Side-chain recognition in a minibinder for YbeY

The surface that the binder covers on endoribonuclease YbeY, from Actinomycetota, comprises one side of a helix, neighbouring strands and a long loop of acidic and nonpolar residues. The binder is a helical protein of 92 residues.

Target sequence: MSDITVVASDERSVATELPVDLGRWAALAEAALTTEGAVGELTLTFVDDDEIAELNAEYMGKEGPTDVLSFPIDDDDAPSLPGVPTLLGDIVISASAADRQCGEHAGTYDDELALLVVHGVLHVLGHDHAEPDETALMRSRERALLEAHHWNGPVPSAFRHDHD

Starting binder: MDLENISNEELERLLEEAEEEAEYVRENYADTPRDIGIIYQLDRYLEKIRKRYEESGGRLPREERASHAAVIVAALEMLAGIREGALERRRQ

In silico complex, binder last:
């Protein structure tokens, strides 16, 4: 059927009432990968603010928490470890960040998580938003994926596509 | 070192070496998104090996030690490749 695998995990250690439906978000990531024509394995991990801030500092050289980090594995020539499948990349999301910002962005908490998942997938696949033209293209791709696979319909009027 | 018969003490030293080298390469040679992604992946596997070693009380069976050692050696080779690639790019 599909040469796509998404391995989702919830690695938050702080007690929280913010639900993360791993099956739902893995399915969205798989749909996004399929639509973009990718094959391979992707990991999707939900973490606490402290952990994502640590990763942001360690790997990106930036202070503070962020909402999503993406770690692409860029091409077919990437070295592989013995007995380990080759990854497309890794996505790390802060559910707490999504909750704090959803009202200013995608709308609901689940809408914001969906946006971060799709955003992370596009980054793993090599999309970027460093320049205005790239930002517009990436936002167009994000909107299309969300309409097709999250809302199954047009983007709600409240949707705001502002994310860092 | 005989990776098929690596002792638990030798495995832990090799793991520590790889953990230290990954940190060093990340801090000093991670110039591209590709290299950053590779180092992130390596760190995740080294962490899994470390957790498994600690859970066992430092007493892993031989075949498991050999399997982990192969992964760690491959990780060290990949880190060396990243360092060498960064140095070559900086010469240009």
């Amino acid at each position: 059927m599909s040469d796509i695998t998404v391995v989702a995990s919830d690695e938050r250690s702080v007690a929280t009432e913010l639900p993360v439906d791993l099956g739902r978000w893995a399915a969205l990531a798989e749909a996004a990968l399929t639509t973009e024509g990718a094959v391979g394995e992707l990991t999707l991990t939900f973490v606490d603010d402290d952990e994502i801030a640590e990763l942001n500092a360690e790997y990106m050289g930036k202070e503070g928490p962020t909402d999503v980090l993406s770690f692409p594995i860029d091409d077919d020539d990437a070295p592989s470890l013995p007995g380990v499948p080759t990854l497309l990349g890794d996505i790390v999301i802060s559910a707490s960040a999504a909750d704090r910002q959803c009202g200013e962005h995608a709308g609901t908490y689940d809408d914001e998580l969906a946006l971060l998942v799709v955003h992370g997938v596009l980054h793993v696949l090599g999309h970027d938003h460093a320049e205005p033209d790239e930002t517009a293209l990436m936002r167009s791709r994000e909107r299309a994926l969300l309409e097709a696979h999250h809302w199954n319909g047009p983007v709600p009027s409240a949707f705001r596509h502002d994310h860092d | 070192m005989d990776l098929e018969n690596i002792s638990n003490e030798e495995l832990e030293r090799l793991l520590e070496e790889a953990e230290e080298e990954a940190e060093y390469v990340r801090e000093n040679y991670a110039d591209t998104p590709r290299d950053i992604g590779i180092i992130y992946q390596l760190d995740r596997y080294l962490e899994k090996i470390r957790k498994r070693y600690e859970e066992s009380g430092g007493r892993l069976p031989r075949e498991e030690r050999a399997s982990h050692a192969a992964v760690i050696v491959a990780a060290l080779e990949m880190l060396a490749g990243i360092r060498e690639g960064a140095l070559e790019r900086r010469r240009q």

All structures are predicted, and every effect comes from comparing modelled interfaces rather than from measurement. Each candidate carries substitutions in the best binder so far, the incumbent, and replaces it only if predicted to be better.

1. The first candidate combines P33M and Q41M in the binder's second helix, where Pro33 grazes the target's Pro72 and Gln41 rests on its Leu87. Grafting these onto the starting design improves its predicted grip, and both are retained. Met33 lies against the target's Met60 and Pro72, while Met41 spans Ile73, Pro79 and Leu87. Flexible nonpolar chains plausibly suit these greasy patches, although the credit cannot be divided.

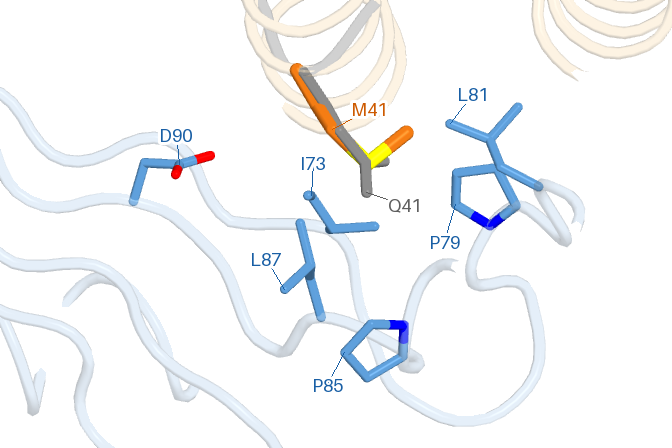
Q41M among the target's Ile73, Pro79, Leu81 and Leu87, with the old side chain gray, the new one orange and target residues blue. In every panel, a dashed line is a polar contact in that particular model; the discussion ignores those that don't recur across predictions.

2. R44Q alters an arginine that skims the target's Leu55 and Tyr59, and A70G a third-helix alanine resting on its Pro82. Predicted binding strength seems lower than the incumbent's. Gln44 finds no lasting partner and Gly70 only brushes Pro82. Lost packing, or glycine's tendency to destabilize helices, may contribute.

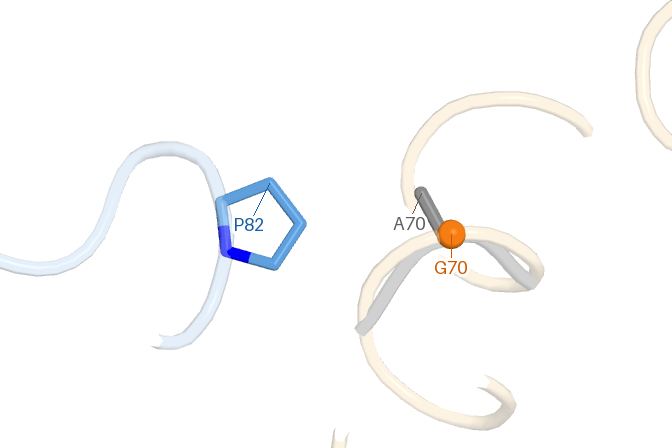
A70G beside the target's Pro82.

3. I38W and A74L enlarge two lightly engaged residues: Ile38 is at the edge of the target's Ile73, and Ala74 borders its Ser80, Leu81 and Pro82. Carrying both, the binder is predicted to be much weaker. Trp38 spreads over the target's Ile73, Asp74, Asp75 and Ala78, with a backbone hydrogen bond to Asp74, and Leu74 meets Pro79 and Leu81. Binder Leu42 loses Leu81, however, suggesting that the bulk displaces existing packing.

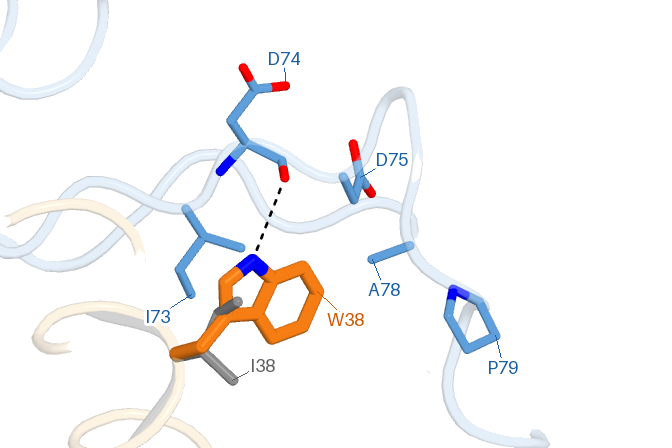
I38W near the target's Ile73, Asp74, Asp75 and Ala78.

4. L42M changes a leucine seated on the target's Leu81, and comes with R44Q, at the arginine near its Leu55 and Tyr59. The pair probably impairs modelled binding severely. Neither new residue holds a stable contact, and a salt bridge gained between binder Arg34 and target Asp75 does not compensate. Losing the leucine pairing is a plausible cause, but L42M is not tested alone.

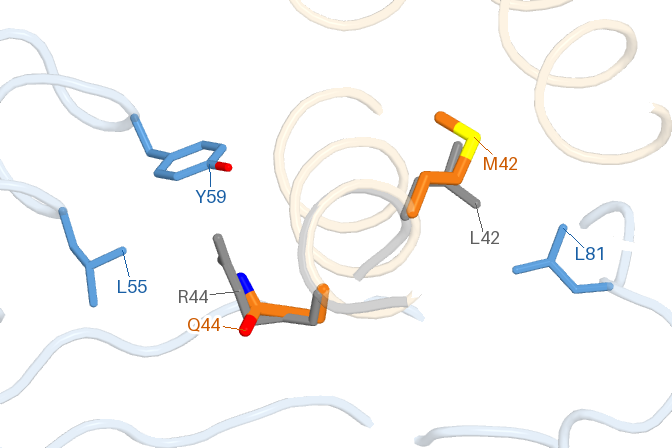
L42M and R44Q with the target's Leu55, Tyr59 and Leu81.

5. A74W acts alone on the binder alanine bordering the target's Ser80, Leu81 and Pro82. Per the model, it probably lowers affinity sharply. The candidate cannot be placed reliably on the target, so its contacts are unknown. As with leucine in candidate 3, the site may lack room for a large side chain.

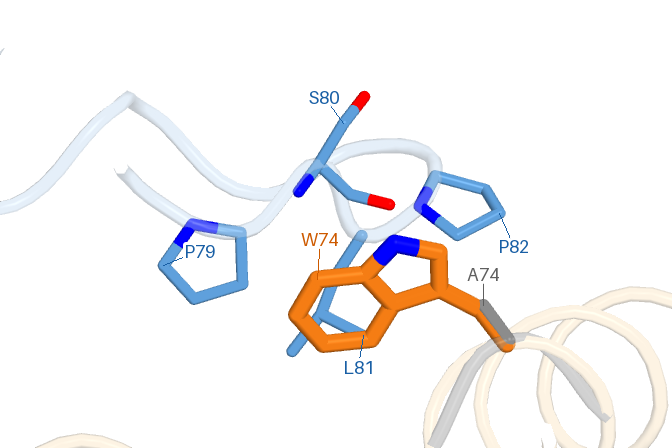
A74W laid onto the earlier design's pose, beside the target's Pro79, Ser80, Leu81 and Pro82.

6. R34N shortens a second-helix arginine that touches the target's Asp74 and holds its Asp77 by a salt bridge and a backbone hydrogen bond. Adding it should make predicted binding tighter, and it joins the incumbent. Asn34 hydrogen-bonds to Asp77 and to the backbone of Asp74. A short, well-placed polar group apparently serves this acidic loop better than a long, mobile cation.

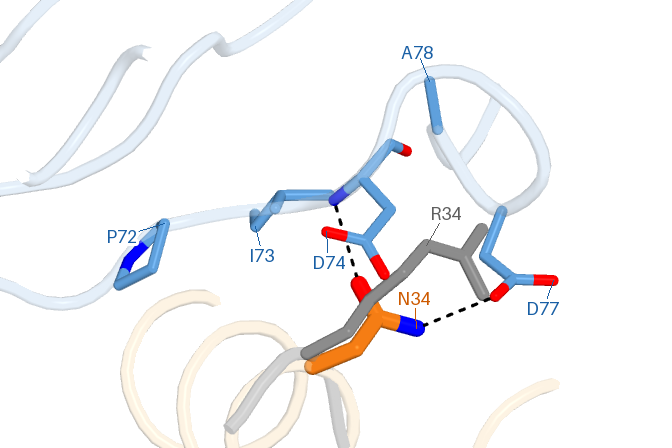
R34N beside the target's Asp74 and Asp77.

7. I38R places a charge where the binder's Ile38 now leans on the target's Ile73. Grafting it onto the incumbent loosens the modelled grip. Arg38 forms a salt bridge with the target's Asp75, bonds to the Ile73 backbone and touches Ala78, but binder Asn34 loses its hydrogen bonds to Asp74 and Asp77. The new interactions seem to cost more than they return.

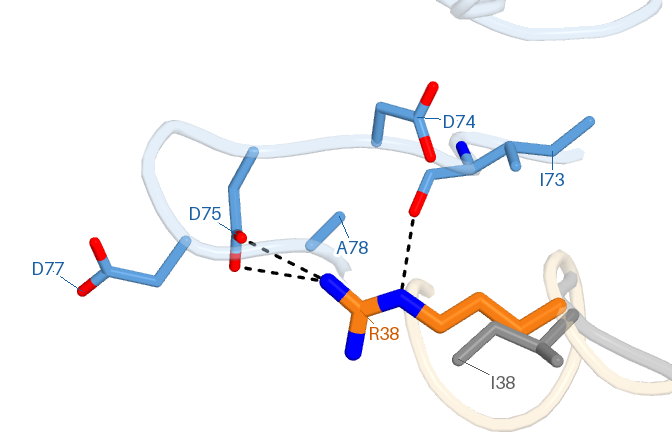
I38R near the target's Ile73, Asp75 and Ala78.

8. M41I replaces the methionine spanning the target's Ile73, Pro79 and Leu87, while S67A changes a third-helix serine with no regular partner. Computed binding strength seems far below the incumbent's. Ala67 remains unengaged, and Ile41 keeps Ile73 and Leu87 but trades Pro79 for Asp90. The shorter, branched chain may lack the necessary reach, though an indirect effect of S67A remains possible.

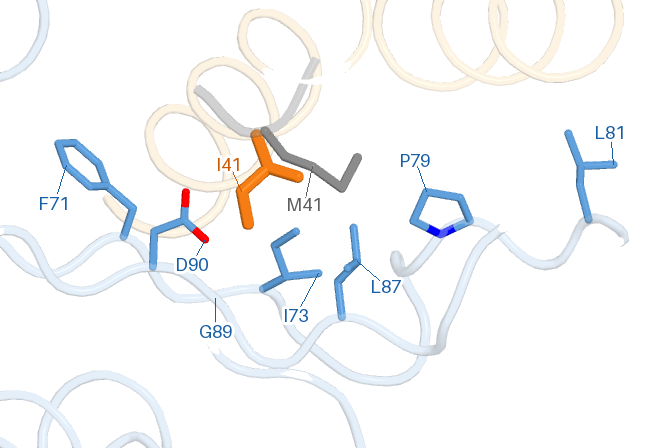
M41I among the target's Ile73, Pro79, Leu87 and Asp90.

9. N34V removes the amide bonded to the target's Asp74 and Asp77, and V71W enlarges a third-helix valine just within reach of its Leu81 and Pro82. Carrying both, the binder is expected to be far weaker. Val34 touches Asp74 but cannot hydrogen-bond through its side chain. Trp71 covers Leu81 and Pro82, while binder Leu42 and Tyr45 lose Leu81. Both lost bonds and crowding could be responsible.

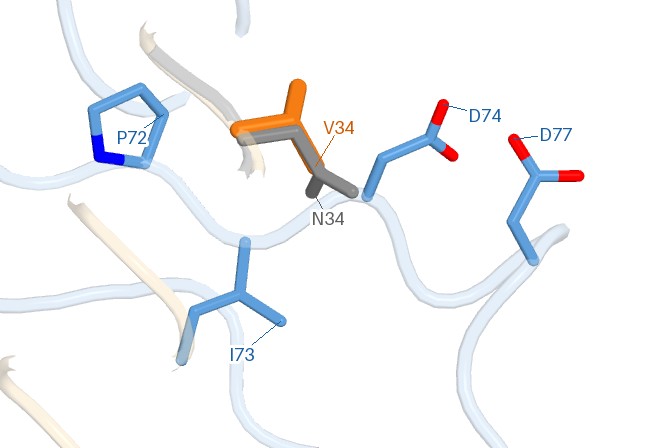
N34V beside the target's Asp74 and Asp77.

10. Y45E changes a second-helix tyrosine lying on the target's Leu81 and Val84, and M78I a third-helix methionine on its Pro79 and Leu81. Together they probably improve modelled binding, and both are carried forward. Glu45 touches only Val84, and Ile78 keeps methionine's partners. Binder Ile38 gains Pro79 and Met41 gains Leu81, although Asn34 releases Asp77. The nonpolar loop may settle more closely against the binder, with neither substitution separately accountable.

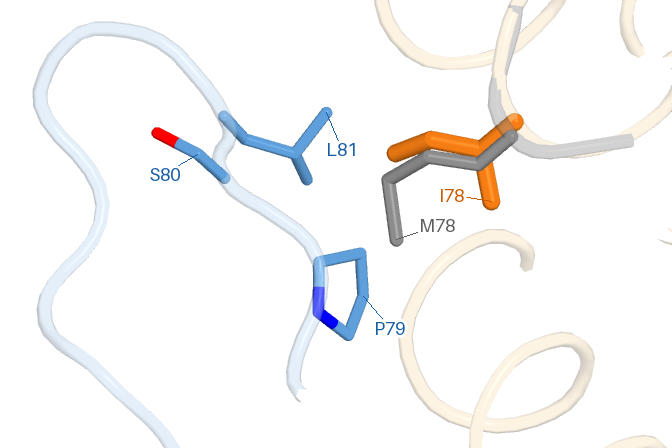
M78I beside the target's Pro79, Ser80 and Leu81.

11. N34H replaces the asparagine bonded to the target's Asp74 backbone, and A75K a third-helix alanine grazing its Leu81. Per the model, the pair probably reduces affinity greatly. His34 bonds to the Ile73 backbone instead, and Lys75 has no consistent partner. Binder Ile38 loses Ile73 and Pro79, and Met41 loses Leu81, which suggests a disturbed fit along the loop.

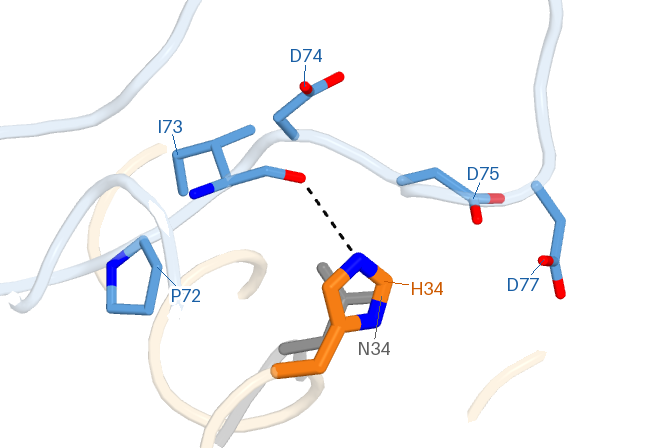
N34H near the target's Ile73 and Asp74.

12. N34R restores arginine opposite the target's Asp74, and I36V trims a second-helix isoleucine resting on its Tyr59 and Phe71. Adding both should weaken predicted binding. Val36 retains both aromatic partners, whereas Arg34 leaves Asp74 for the Asp77 backbone. Candidate 6 points to the arginine as a likely cause.

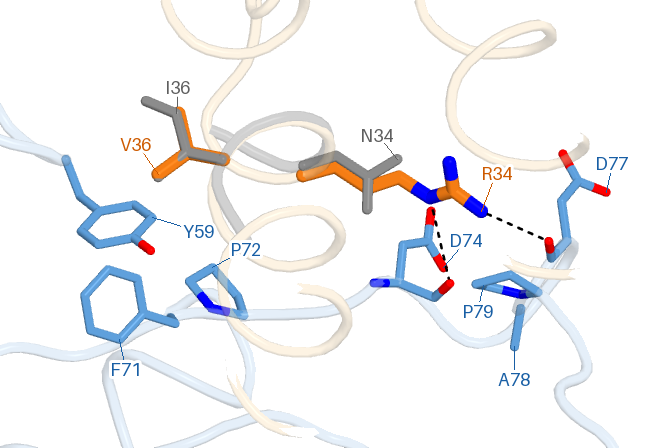
N34R and I36V with the target's Tyr59, Phe71, Asp74 and Asp77.

13. N34E and A70D introduce acids at the asparagine bonded to the target's Asp74 backbone and the alanine on its Pro82. Grafting them onto the incumbent loosens its computed grip. Asp70 still touches Pro82, but Glu34 loses the hydrogen bond and sits close to the like charge of Asp74. Repulsion is a reasonable, if unisolated, explanation.

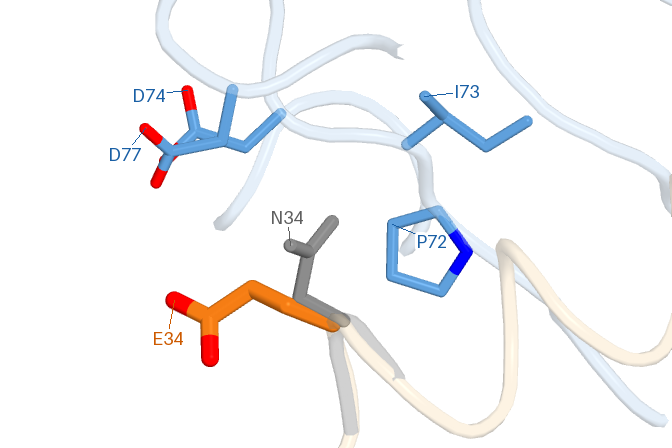
N34E beside the target's Asp74.

14. I38W returns alone, at an isoleucine that now contacts the target's Ile73 and Pro79. Predicted binding strength seems lower than the incumbent's. Trp38 touches Ile73, Asp75 and Ala78 but not Pro79, and binder Arg44 loses a salt bridge to the target's Glu11. Together with candidate 7, this suggests that a compact side chain fits best here.

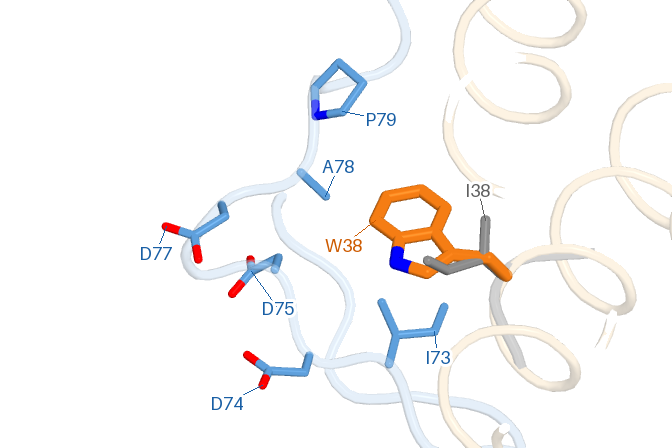
I38W among the target's Ile73, Asp75, Ala78 and Pro79.

15. M41Y puts a ring in place of the methionine touching the target's Ile73, Pro79, Leu81 and Leu87, and I78M restores methionine against its Pro79 and Leu81. Carrying these, the binder is probably weaker in the model. Both positions keep their partners and Tyr41 adds Val84, while binder Asn34 regains Asp77 and Ile38 loses Pro79. Apart from that last change, the contacts offer little explanation.

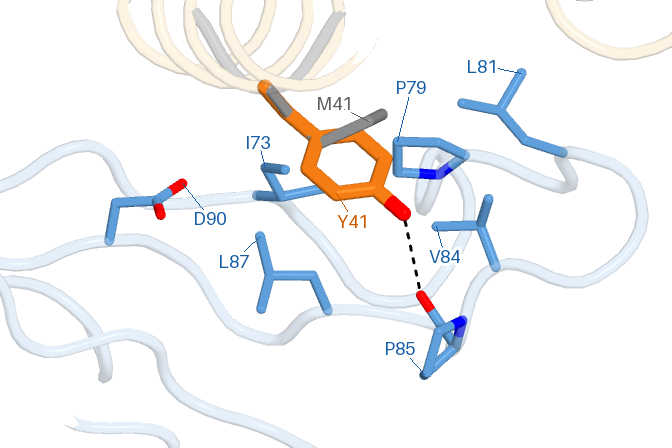
M41Y among the target's Ile73, Pro79, Leu81, Val84 and Leu87.

16. N34R alone replaces the asparagine bonded to the target's Asp74 backbone. It probably impairs predicted binding. Arg34 still touches Asp74 but bonds to the Asp77 backbone, and binder Ile38 loses Ile73. Arginine could thus account for the result of candidate 12, leaving the effect of I36V uncertain.

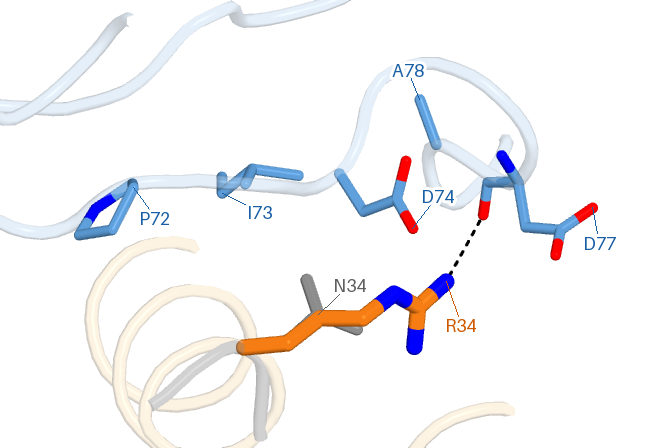
N34R near the target's Asp74 and Asp77.

17. I36Q changes the isoleucine on the target's Tyr59 and Phe71, and G37R a second-helix glycine skirting its Phe71, Pro72 and Ile73. Per the model, affinity probably falls steeply. Arg37 forms a salt bridge with the target's Asp90, but Gln36 makes no durable contact. Binder Arg26 loses its backbone bond to Glu58, and Met33 loses Met60. A polar residue over the aromatic patch and added bulk beside it may both unseat the helix.

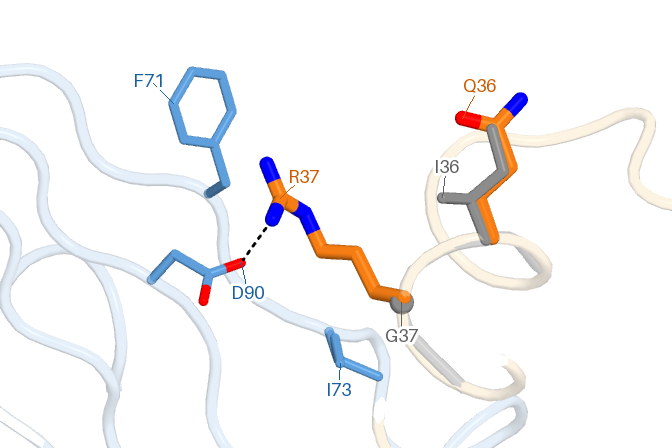
G37R and I36Q near the target's Phe71, Ile73 and Asp90, with the old binder laid onto the new pose.

The best design is candidate 10, which carries P33M, R34N, Q41M, Y45E and M78I. It is predicted to bind far better than the starting design, with a confidently modelled interface.

Final binder: MDLENISNEELERLLEEAEEEAEYVRENYADTMNDIGIIYMLDRELEKIRKRYEESGGRLPREERASHAAVIVAALEILAGIREGALERRRQ

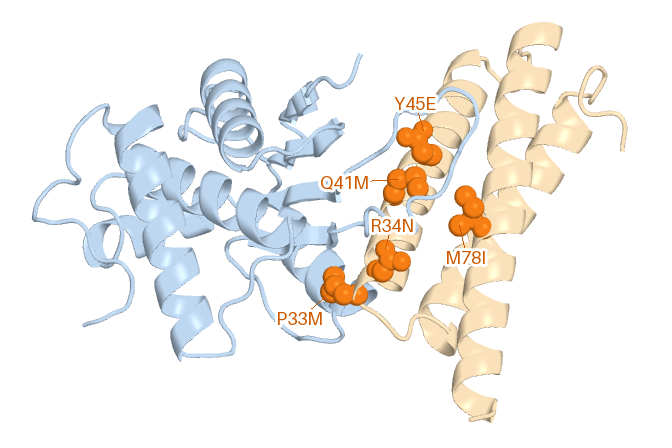
The final complex, with the target pale blue, the binder pale orange and side chains that differ from the start as orange spheres.

The predictions favor nonpolar coverage of two target patches. On the first, formed by Tyr59, Met60, Phe71 and Pro72, the binder presents Met33, Ile36 and Tyr40. On the second, formed by Ile73, Pro79, Leu81 and Leu87, it presents a compact Ile38, a long, flexible Met41, and the aliphatic Leu42 and Ile78. Small residues at binder positions 70, 71 and 74 accommodate the target's Pro82.

Among polar contacts, the best supported is a short, neutral Asn34 bonded to the target's Asp74 backbone. Binder Arg26, Asp43 and Arg44 engage the target's Glu58, Tyr59 and Glu11 respectively, though their individual worth is not established. The predictions disfavor arginine at 34 or 38 and tryptophan at 38 or 74. Less certainly, since the substitutions come in pairs, they disfavor an acid at 34, a polar residue at 36, and bulk at 37 or 71. Despite the target's many acidic residues, added salt bridges do not make up for disturbed packing and hydrogen bonds in these models.